Side-chain swaps in a minibinder against an archaeal molybdopterin oxidoreductase

Target sequence: MKNEIICISCPLGCYLTVNHNQNKLKNVIGNRCSLGLNYAKKEILNPERTLTTTVKVSNGNLPLVSVKTSQPIPKNKIFSAMKLLAKIKIDAPVEIGEKIIQNIFDTNANVIATKNIIKMKK

Starting binder, 68 residues: DDDDDEYTVFLRVYKIPNYYGDLEEYHIAATIFDKDGDVENFIDAIVKAKSFEEAIRKALEMIREALQ

This is the structural model for those sequences.
Amino acid sequence: MKNEIICISCPLGCYLTVNHNQNKLKNVIGNRCSLGLNYAKKEILNPERTLTTTVKVSNGNLPLVSVKTSQPIPKNKIFSAMKLLAKIKIDAPVEIGEKIIQNIFDTNANVIATKNIIKMKK
Amino acid sequence: DDDDDEYTVFLRVYKIPNYYGDLEEYHIAATIFDKDGDVENFIDAIVKAKSFEEAIRKALEMIREALQ
């Protein structure tokens, strides 16, 4: 099975042809440097993704704030991260870029707010 | 139940506190995953609805539109 992947590890943007069987890497063609080979290995063997979801906000003008991971995290941790974030409550105000969780699941990724939420006074 | 385009949706619907009338506002948030576990779409919207049931129905319509 062959896939073409654009390498995003460096500004060259090499096109890679990856030969694999399911999740087992057989060979990589078209890489110009080891970065391209490492990128193909990561995507096939240890896929990573950015998560966007919401966190509950207390005393805010909205009950939820959108958040994202600051960098991709292992795909097999996405649902666990989602479940954890679904149970977290934070207090308004919330500012864009505010770290909600630092180093989630030891991934070196932070969960940051992507929206401002203002505090509501009763 | 789409055979070819199976999705997993993590949907949250919360009533926004207000003090006026029959129409309430609901905060709708959904993270939509495709069959490979990738985030296909993300919804973060406020809708007016007469009831939680109506808010859920509106949320499902938004999800369907996002998947087109």
């Amino acid at each position: 099975m062959k896939n073409e992947i654009i390498c995003i590890s460096c500004p060259l943007g090499c096109y890679l042809t990856v030969n694999h069987n399911q999740n087992k890497l057989k060979n990589v063609i078209g890489n110009r440097c080891s970065l391209g080979l490492n990128y193909a290995k990561k995507e096939i063997l240890n896929p990573e993704r950015t998560l966007t979801t919401t966190v509950k906000v207390s005393n805010g003008n909205l009950p939820l704030v959108s958040v994202k991971t600051s960098q991709p995290i292992p795909k097999n941790k996405i649902f666990s991260a989602m479940k954890l974030l679904a149970k977290i409550k934070i207090d308004a105000p919330v500012e864009i870029g505010e770290k909600i969780i630092q180093n989630i699941f030891d991934t070196n990724a932070n969960v940051i707010a992507t929206k401002n939420i203002i505090k509501m006074k009763k | 139940d789409d055979d070819d385009d199976e999705y997993t949706v993590f949907l949250r619907v919360y009533k926004i506190p207000n003090y006026y009338g029959d129409l309430e506002e609901y905060h709708i948030a959904a993270t939509i995953f495709d069959k490979d576990g990738d985030v296909e779409n993300f919804i973060d919207a406020i809708v007016k609805a007469k009831s939680f049931e109506e808010a859920i129905r509106k949320a499902l319509e938004m999800i369907r539109e996002a998947l087109q």

The site on the oxidoreductase centres on a strand carrying Thr52, Thr53 and Thr54. The target also offers hydrophobic patches at Leu62, Pro63 and Leu64 and at the helical Ile78, Phe79 and Met82, with positive charges at Arg49, Lys75 and Lys115. The binder meets this surface with three strands and their loops. All structures here are computer-generated, and the effects on binding are predicted from them, not measured. Every swap is in the binder, and each variant is compared with the parent sequence, the best design so far.

1. Ile16Val + Ala29Thr + Asp36His leaves predicted binding about the same. The binder shifts: Val16 keeps target Leu62 but loses Pro63, Thr29 adds a hydrogen bond to target Thr54 and contact with Leu64, and binder Tyr19 reaches target Met120. His36 preserves the backbone hydrogen bond to target Lys75. Gains and losses may cancel, and the parent sequence stays.

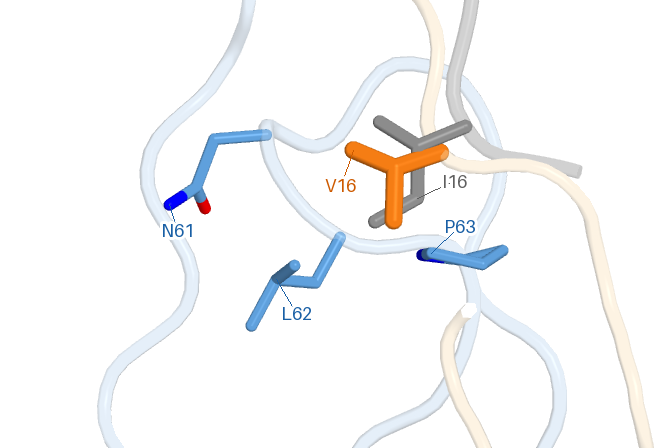
Ile16Val beside target Asn61, Leu62 and Pro63, with the old side chain gray, the new one orange and target residues blue. In every panel, a dashed line is a polar contact in that particular model; the description keeps to bonds found in a majority of the models.

2. His27Gln is predicted to improve binding and is carried forward. On the second strand, histidine rests against target Leu62, Pro63 and Leu64. Glutamine gives up Leu62 in this model but hydrogen-bonds to the Leu64 backbone. Its flexible amide probably helps by satisfying a polar group within an otherwise greasy patch.

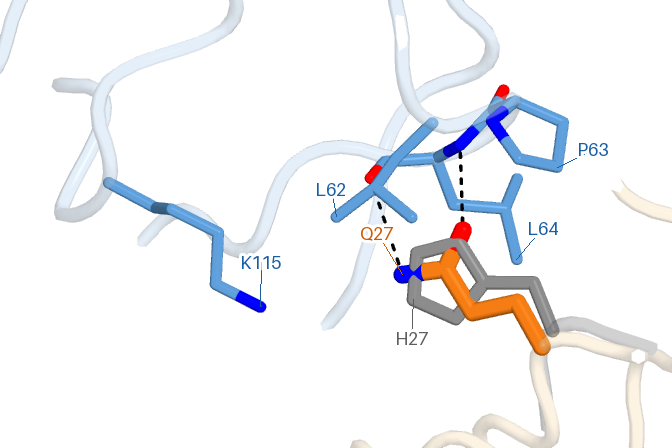
His27Gln with target Leu62, Pro63, Leu64 and Lys115.

3. With Asp2His + Phe33Leu + Asp36Glu, the modelled interaction gets stronger, and all three swaps are kept. Phe33 touches target Ile78, Phe79 and Met82, whereas leucine touches only Phe79. The longer Glu36 lies against target Lys75 while retaining the backbone hydrogen bond, although binder Asp38 loses its salt bridge to that lysine. Position 2 has no lasting contact. These mixed changes do not single out a cause.

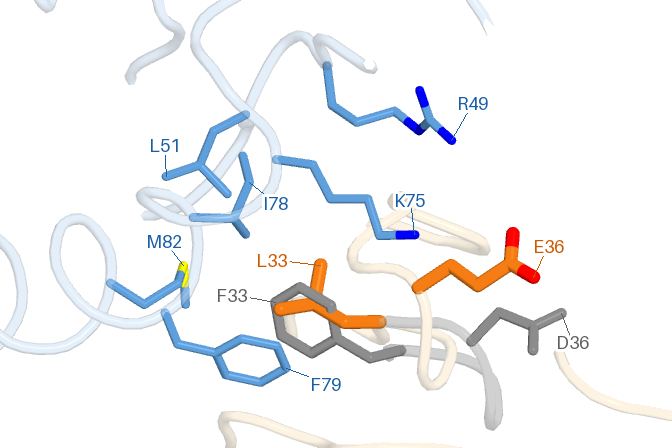
Phe33Leu and Asp36Glu among target Arg49, Leu51, Lys75, Ile78, Phe79 and Met82.

4. Arg12His + Thr31His + Asp44Ser is far less likely to bind, by the model, which cannot place it reliably. In the parent sequence, Arg12 hydrogen-bonds to the backbone of target Thr54, Thr31 bonds to target Thr52 and Thr53, and Asp44 pairs with target Lys115. The swaps alter reach, shape and charge at these polar anchors, and any could be responsible.

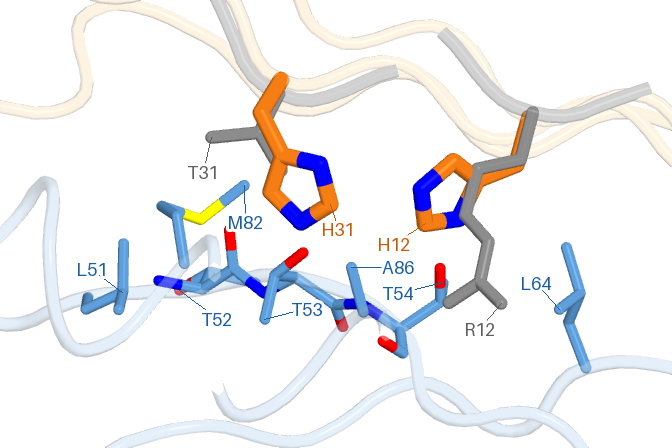
Arg12His and Thr31His laid onto the earlier pose, near target Thr52, Thr53, Thr54 and Met82.

5. Asp38Glu + Ala59Gly is expected to be a stronger binder and becomes the parent sequence. Glu38 makes the same packing and salt bridge with target Arg49 as aspartate, while position 59, in the binder's helix, has no steady partner on the target. Binder Glu36 loses its backbone bond to target Lys75. The contacts do not explain the gain.

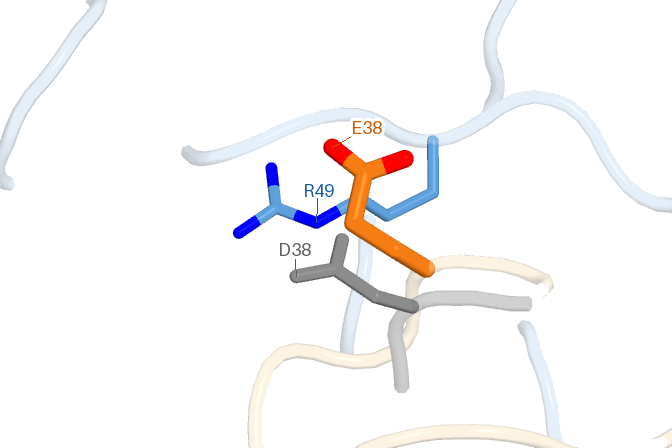
Asp38Glu next to target Arg49.

6. Ala29Asn is predicted to impair binding severely. This second-strand residue still sits against target Thr54 and even gains a hydrogen bond to it, but binder Arg12 loses its bond to the backbone of target Ala86. Threonine was tolerated here alongside other swaps in variant 1, so the trouble may be asparagine's longer reach more than polarity itself.

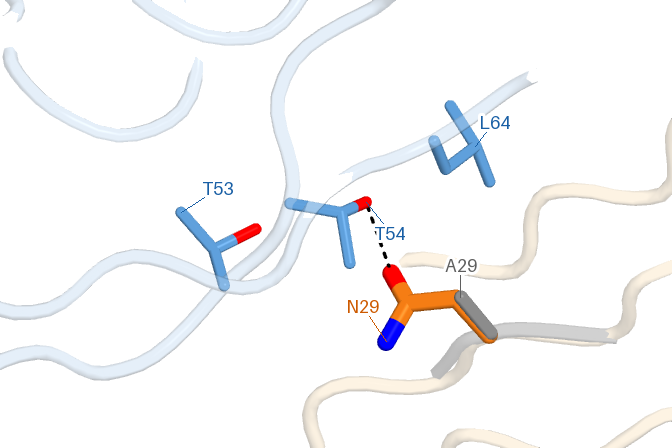
Ala29Asn near target Thr53, Thr54 and Leu64, with the old binder laid onto the new pose.

7. Phe42Gln makes the modelled interaction much weaker, and no dependable bound arrangement emerges. From the third strand, the phenyl ring covers target Thr52, Thr53, Thr54 and Ser66. Although polar, these residues offer carbon surface too, which a flat ring probably covers better than a flexible amide.

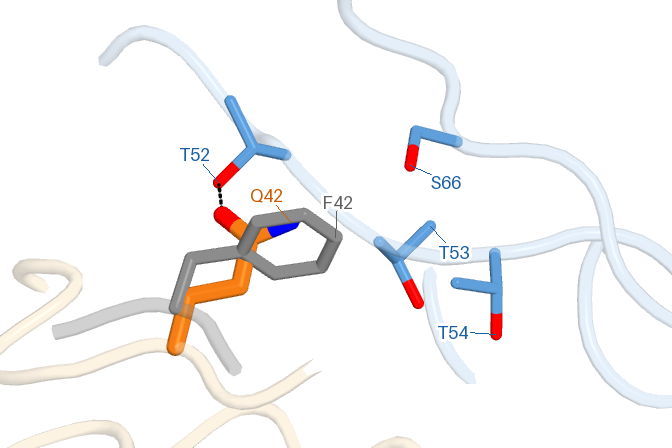
Phe42Gln with target Thr52, Thr53, Thr54 and Ser66.

8. Glu6Gly + Glu25Leu + Glu36Asp is about as likely to bind as the parent sequence, by the model, and is not kept. Positions 6 and 25 make no consistent target contact. Asp36 reproduces glutamate's backbone hydrogen bond to target Arg49 and salt bridge to Lys75, suggesting that either acid serves in this background.

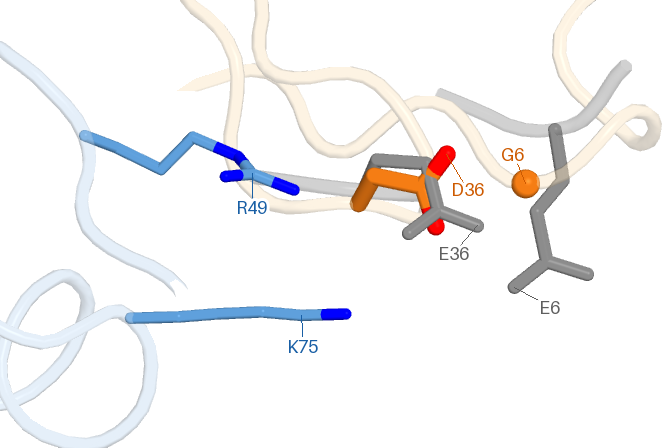
Glu36Asp and Glu6Gly, with target Arg49 and Lys75 drawn.

9. Arg12Phe + Leu33Arg is expected to be a far weaker binder, with no trustworthy placement on the target. Phenylalanine cannot replace the hydrogen bonds from Arg12 to the backbone of target Thr54 and Ala86. Arg33, meanwhile, puts a charge where leucine now nestles against target Ile78 and Phe79. Either mismatch could account for the loss.

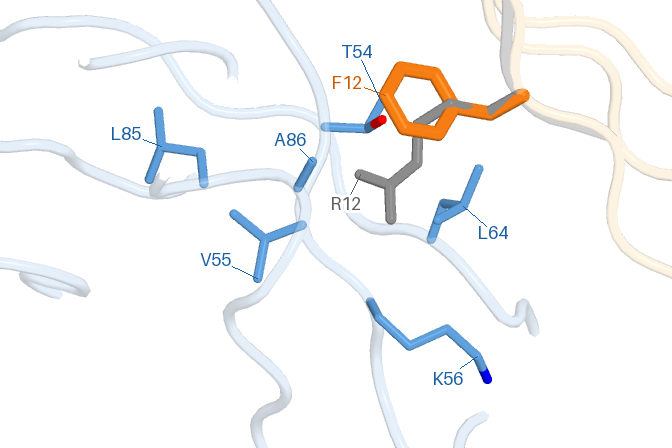
Arg12Phe laid onto the earlier pose, near target Thr54, Lys56, Leu64 and Ala86.

10. Glu36Pro + Glu38Tyr is predicted to impair binding. Both loop salt bridges disappear, though Pro36 makes a backbone hydrogen bond to target Lys75 and Tyr38 still leans on target Arg49. The binder moves, and its Tyr19 loses target Met120. Removing the acids that face this basic region is a plausible cause, as is proline's constraint on the loop.

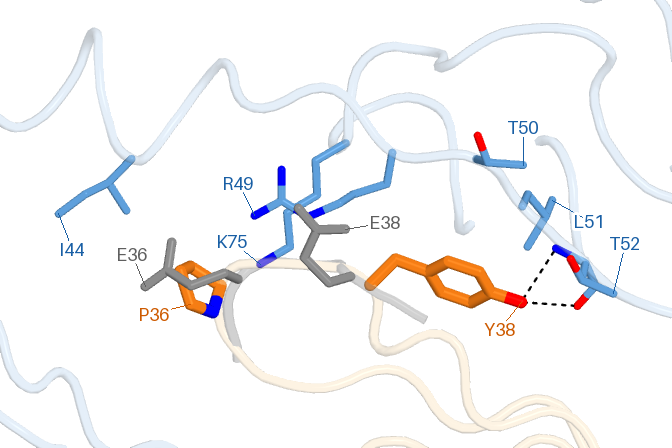
Glu38Tyr and Glu36Pro near target Arg49, Leu51 and Lys75, with the old binder laid onto the new pose.

11. For Tyr14His + Val39Ala + Asp44Gly, the modelled interaction gets much weaker. His14 retains tyrosine's contacts with target Lys56, Pro63 and Leu64, but Ala39 leaves target Leu51 and only grazes Thr50. Gly44 forfeits the salt bridge to target Lys115 and may loosen the third strand. Binder Arg12 also comes close to the like-charged target Lys56, and binder Leu33 loses target Phe79, so the damage may have several sources.

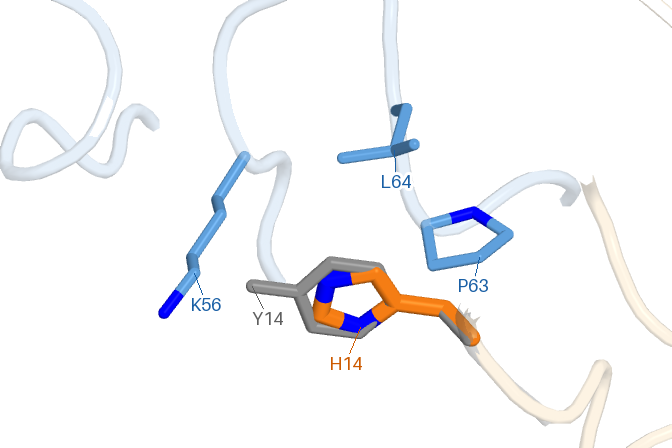
Tyr14His against target Lys56, Pro63 and Leu64.

12. Phe42Trp is much less likely to bind, by the model. Tryptophan keeps target Thr52 but loses Thr53, Thr54 and Ser66, and binder Glu36 loses its backbone bond to target Arg49. The larger ring apparently cannot settle where phenylalanine does, so being aromatic is not enough.

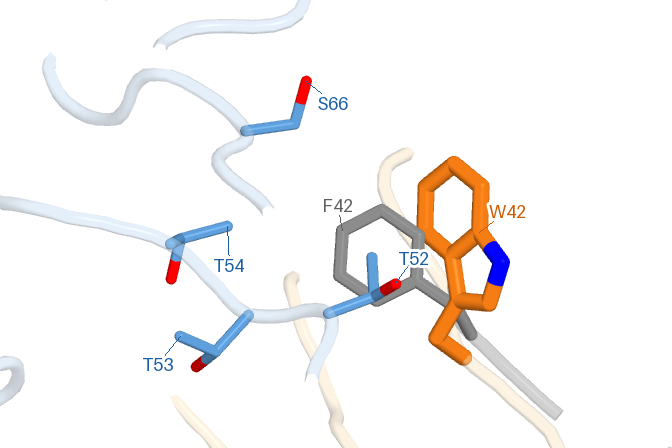
Phe42Trp with target Thr52, Thr53, Thr54 and Ser66.

13. Val39Asn is expected to be a weaker binder. This loop residue trades packing against target Leu51 for a hydrogen bond to the Thr52 backbone. The binder shifts, and its Leu33 comes away from target Ile78. The new bond seems not to repay the lost hydrophobic contact, perhaps because an amide must shed water to form it.

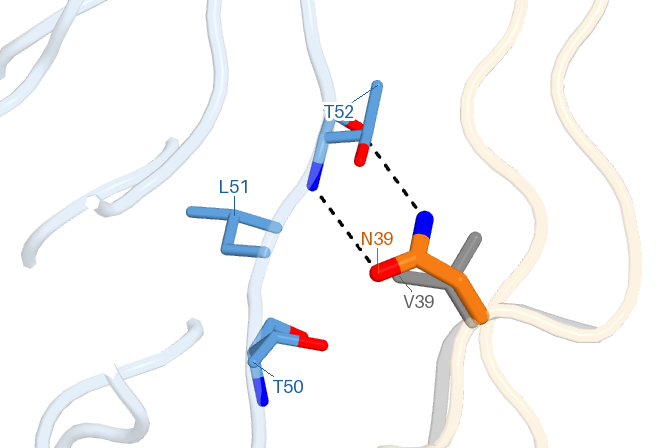
Val39Asn near target Thr50, Leu51 and Thr52, with the old binder laid onto the new pose.

14. Tyr14His + Ala29Val + Phe42Tyr is predicted to impair binding greatly, and the model finds no convincing complex. Val29 and Tyr42 both add bulk where the parent sequence meets target Thr54, while His14 offers a smaller ring to target Lys56, Pro63 and Leu64. Crowding is plausible, but the effects cannot be separated.

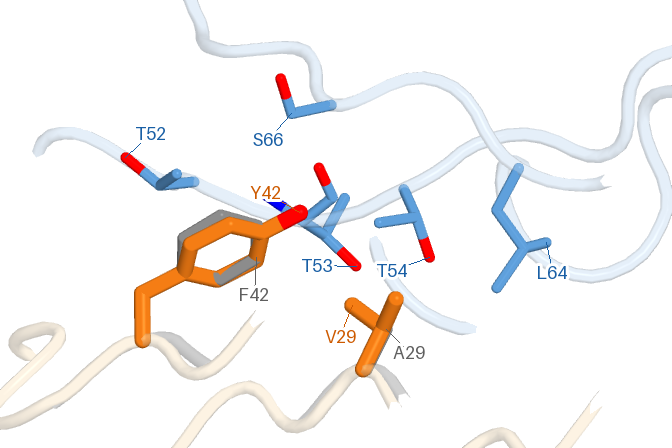
Phe42Tyr and Ala29Val laid onto the earlier pose, with target Thr52, Thr53, Thr54, Leu64 and Ser66.

15. Gln27Trp weakens the modelled interaction sharply, leaving the binder's position uncertain. In the parent sequence, glutamine fits against target Leu62, Pro63 and Leu64 and bonds to the Leu64 backbone. A rigid indole is probably too large to keep that geometry, despite the hydrophobic surroundings.

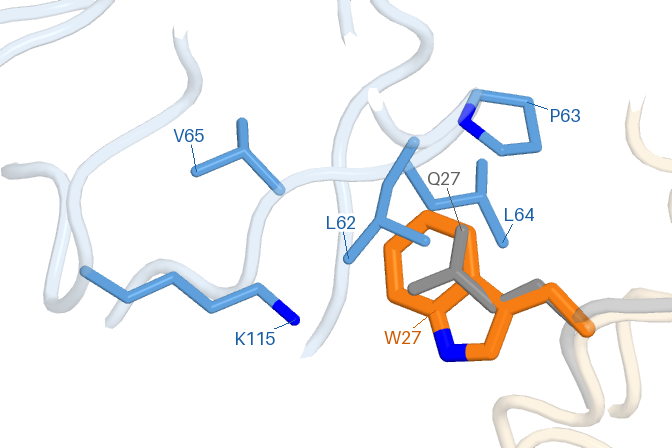
Gln27Trp laid onto the earlier pose, near target Leu62, Pro63, Leu64, Val65 and Lys115.

16. Tyr19Phe + Phe42His is far less likely to bind, by the model, and has no well-defined docking. Phe19 removes the hydroxyl from a loop residue that touches target Met120, and His42 offers a smaller, polar ring to the target's threonines. The single swaps at 42 make histidine the likelier cause, though Phe19 is untested alone.

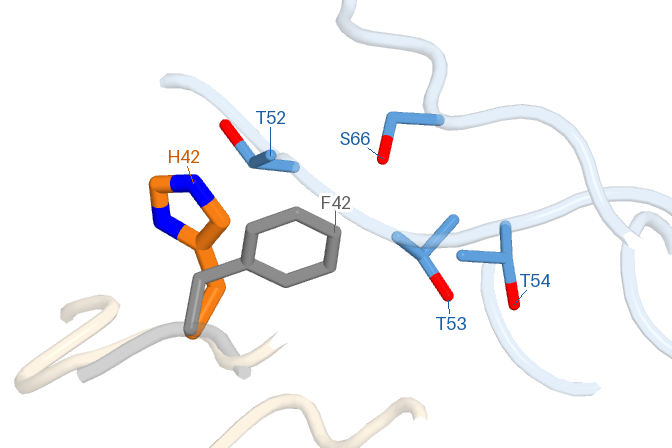
Phe42His with target Thr52, Thr53, Thr54 and Ser66.

17. Ile16Val + Glu25Leu + Ile46Leu is predicted to improve binding and is kept. Val16 holds target Leu62 but loses Pro63, Leu46 meets target Leu62 as isoleucine did, and Leu25 has no stable contact. Binder Asn18 replaces Tyr19 against target Met120. The first two swaps appeared in neutral variants, which hints at a better fit for Leu46, but no variant isolates it.

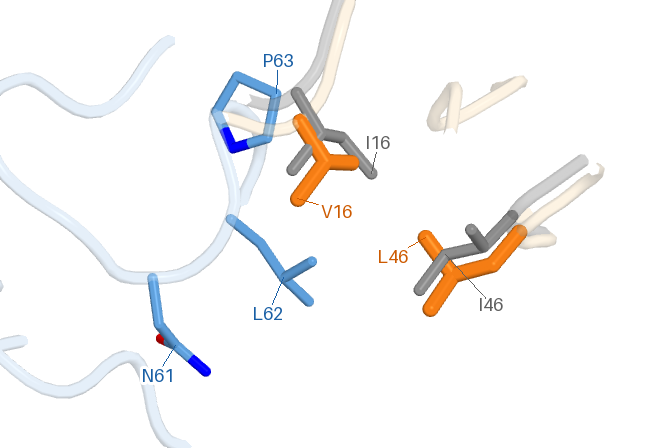
Ile16Val and Ile46Leu beside target Asn61, Leu62 and Pro63.

Variant 17 is the best design overall. Its interface is modelled with confidence, and it is expected to be a much stronger binder than the start. It carries Asp2His + Ile16Val + Glu25Leu + His27Gln + Phe33Leu + Asp36Glu + Asp38Glu + Ile46Leu + Ala59Gly.

Final binder: DHDDDEYTVFLRVYKVPNYYGDLELYQIAATILDKEGEVENFIDALVKAKSFEEAIRKGLEMIREALQ

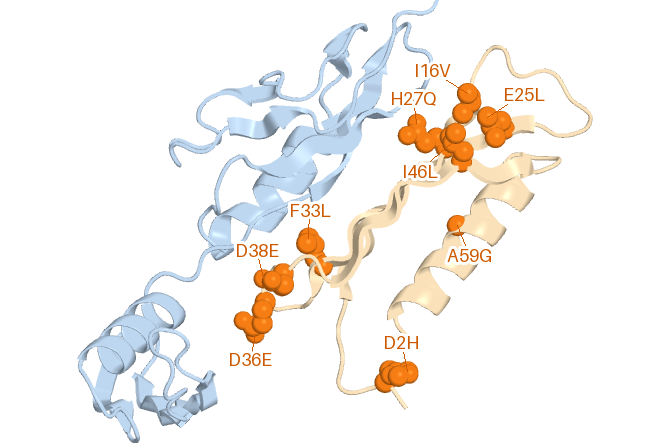
The final complex, with the target pale blue, the binder pale orange and side chains that differ from the start as orange spheres.

At the centre of the site, the predictions favor a close fit to the target's threonine strand: phenylalanine at binder position 42, a small residue at 29, and Arg12 and Thr31 bonding to the target backbone. Glutamine at 27 adds a bond to the backbone of target Leu64. Single swaps support the choices at 27, 29 and 42, whereas 12 and 31 were changed only in combinations.

Around that centre, the favored designs match hydrophobic patches with nonpolar surface: binder Tyr14, Val16 and Leu46 on the target's Leu62 to Leu64 stretch, Phe10 and Leu33 around target Phe79, and Val39 on target Leu51. They also keep acids at binder positions 36, 38 and 44, facing target Lys75, Arg49 and Lys115 respectively. The predictions argue against removing those acids, replacing Phe42, putting a bulky ring at 27, or using asparagine at 29 or 39, where a new hydrogen bond comes with the loss of existing contacts.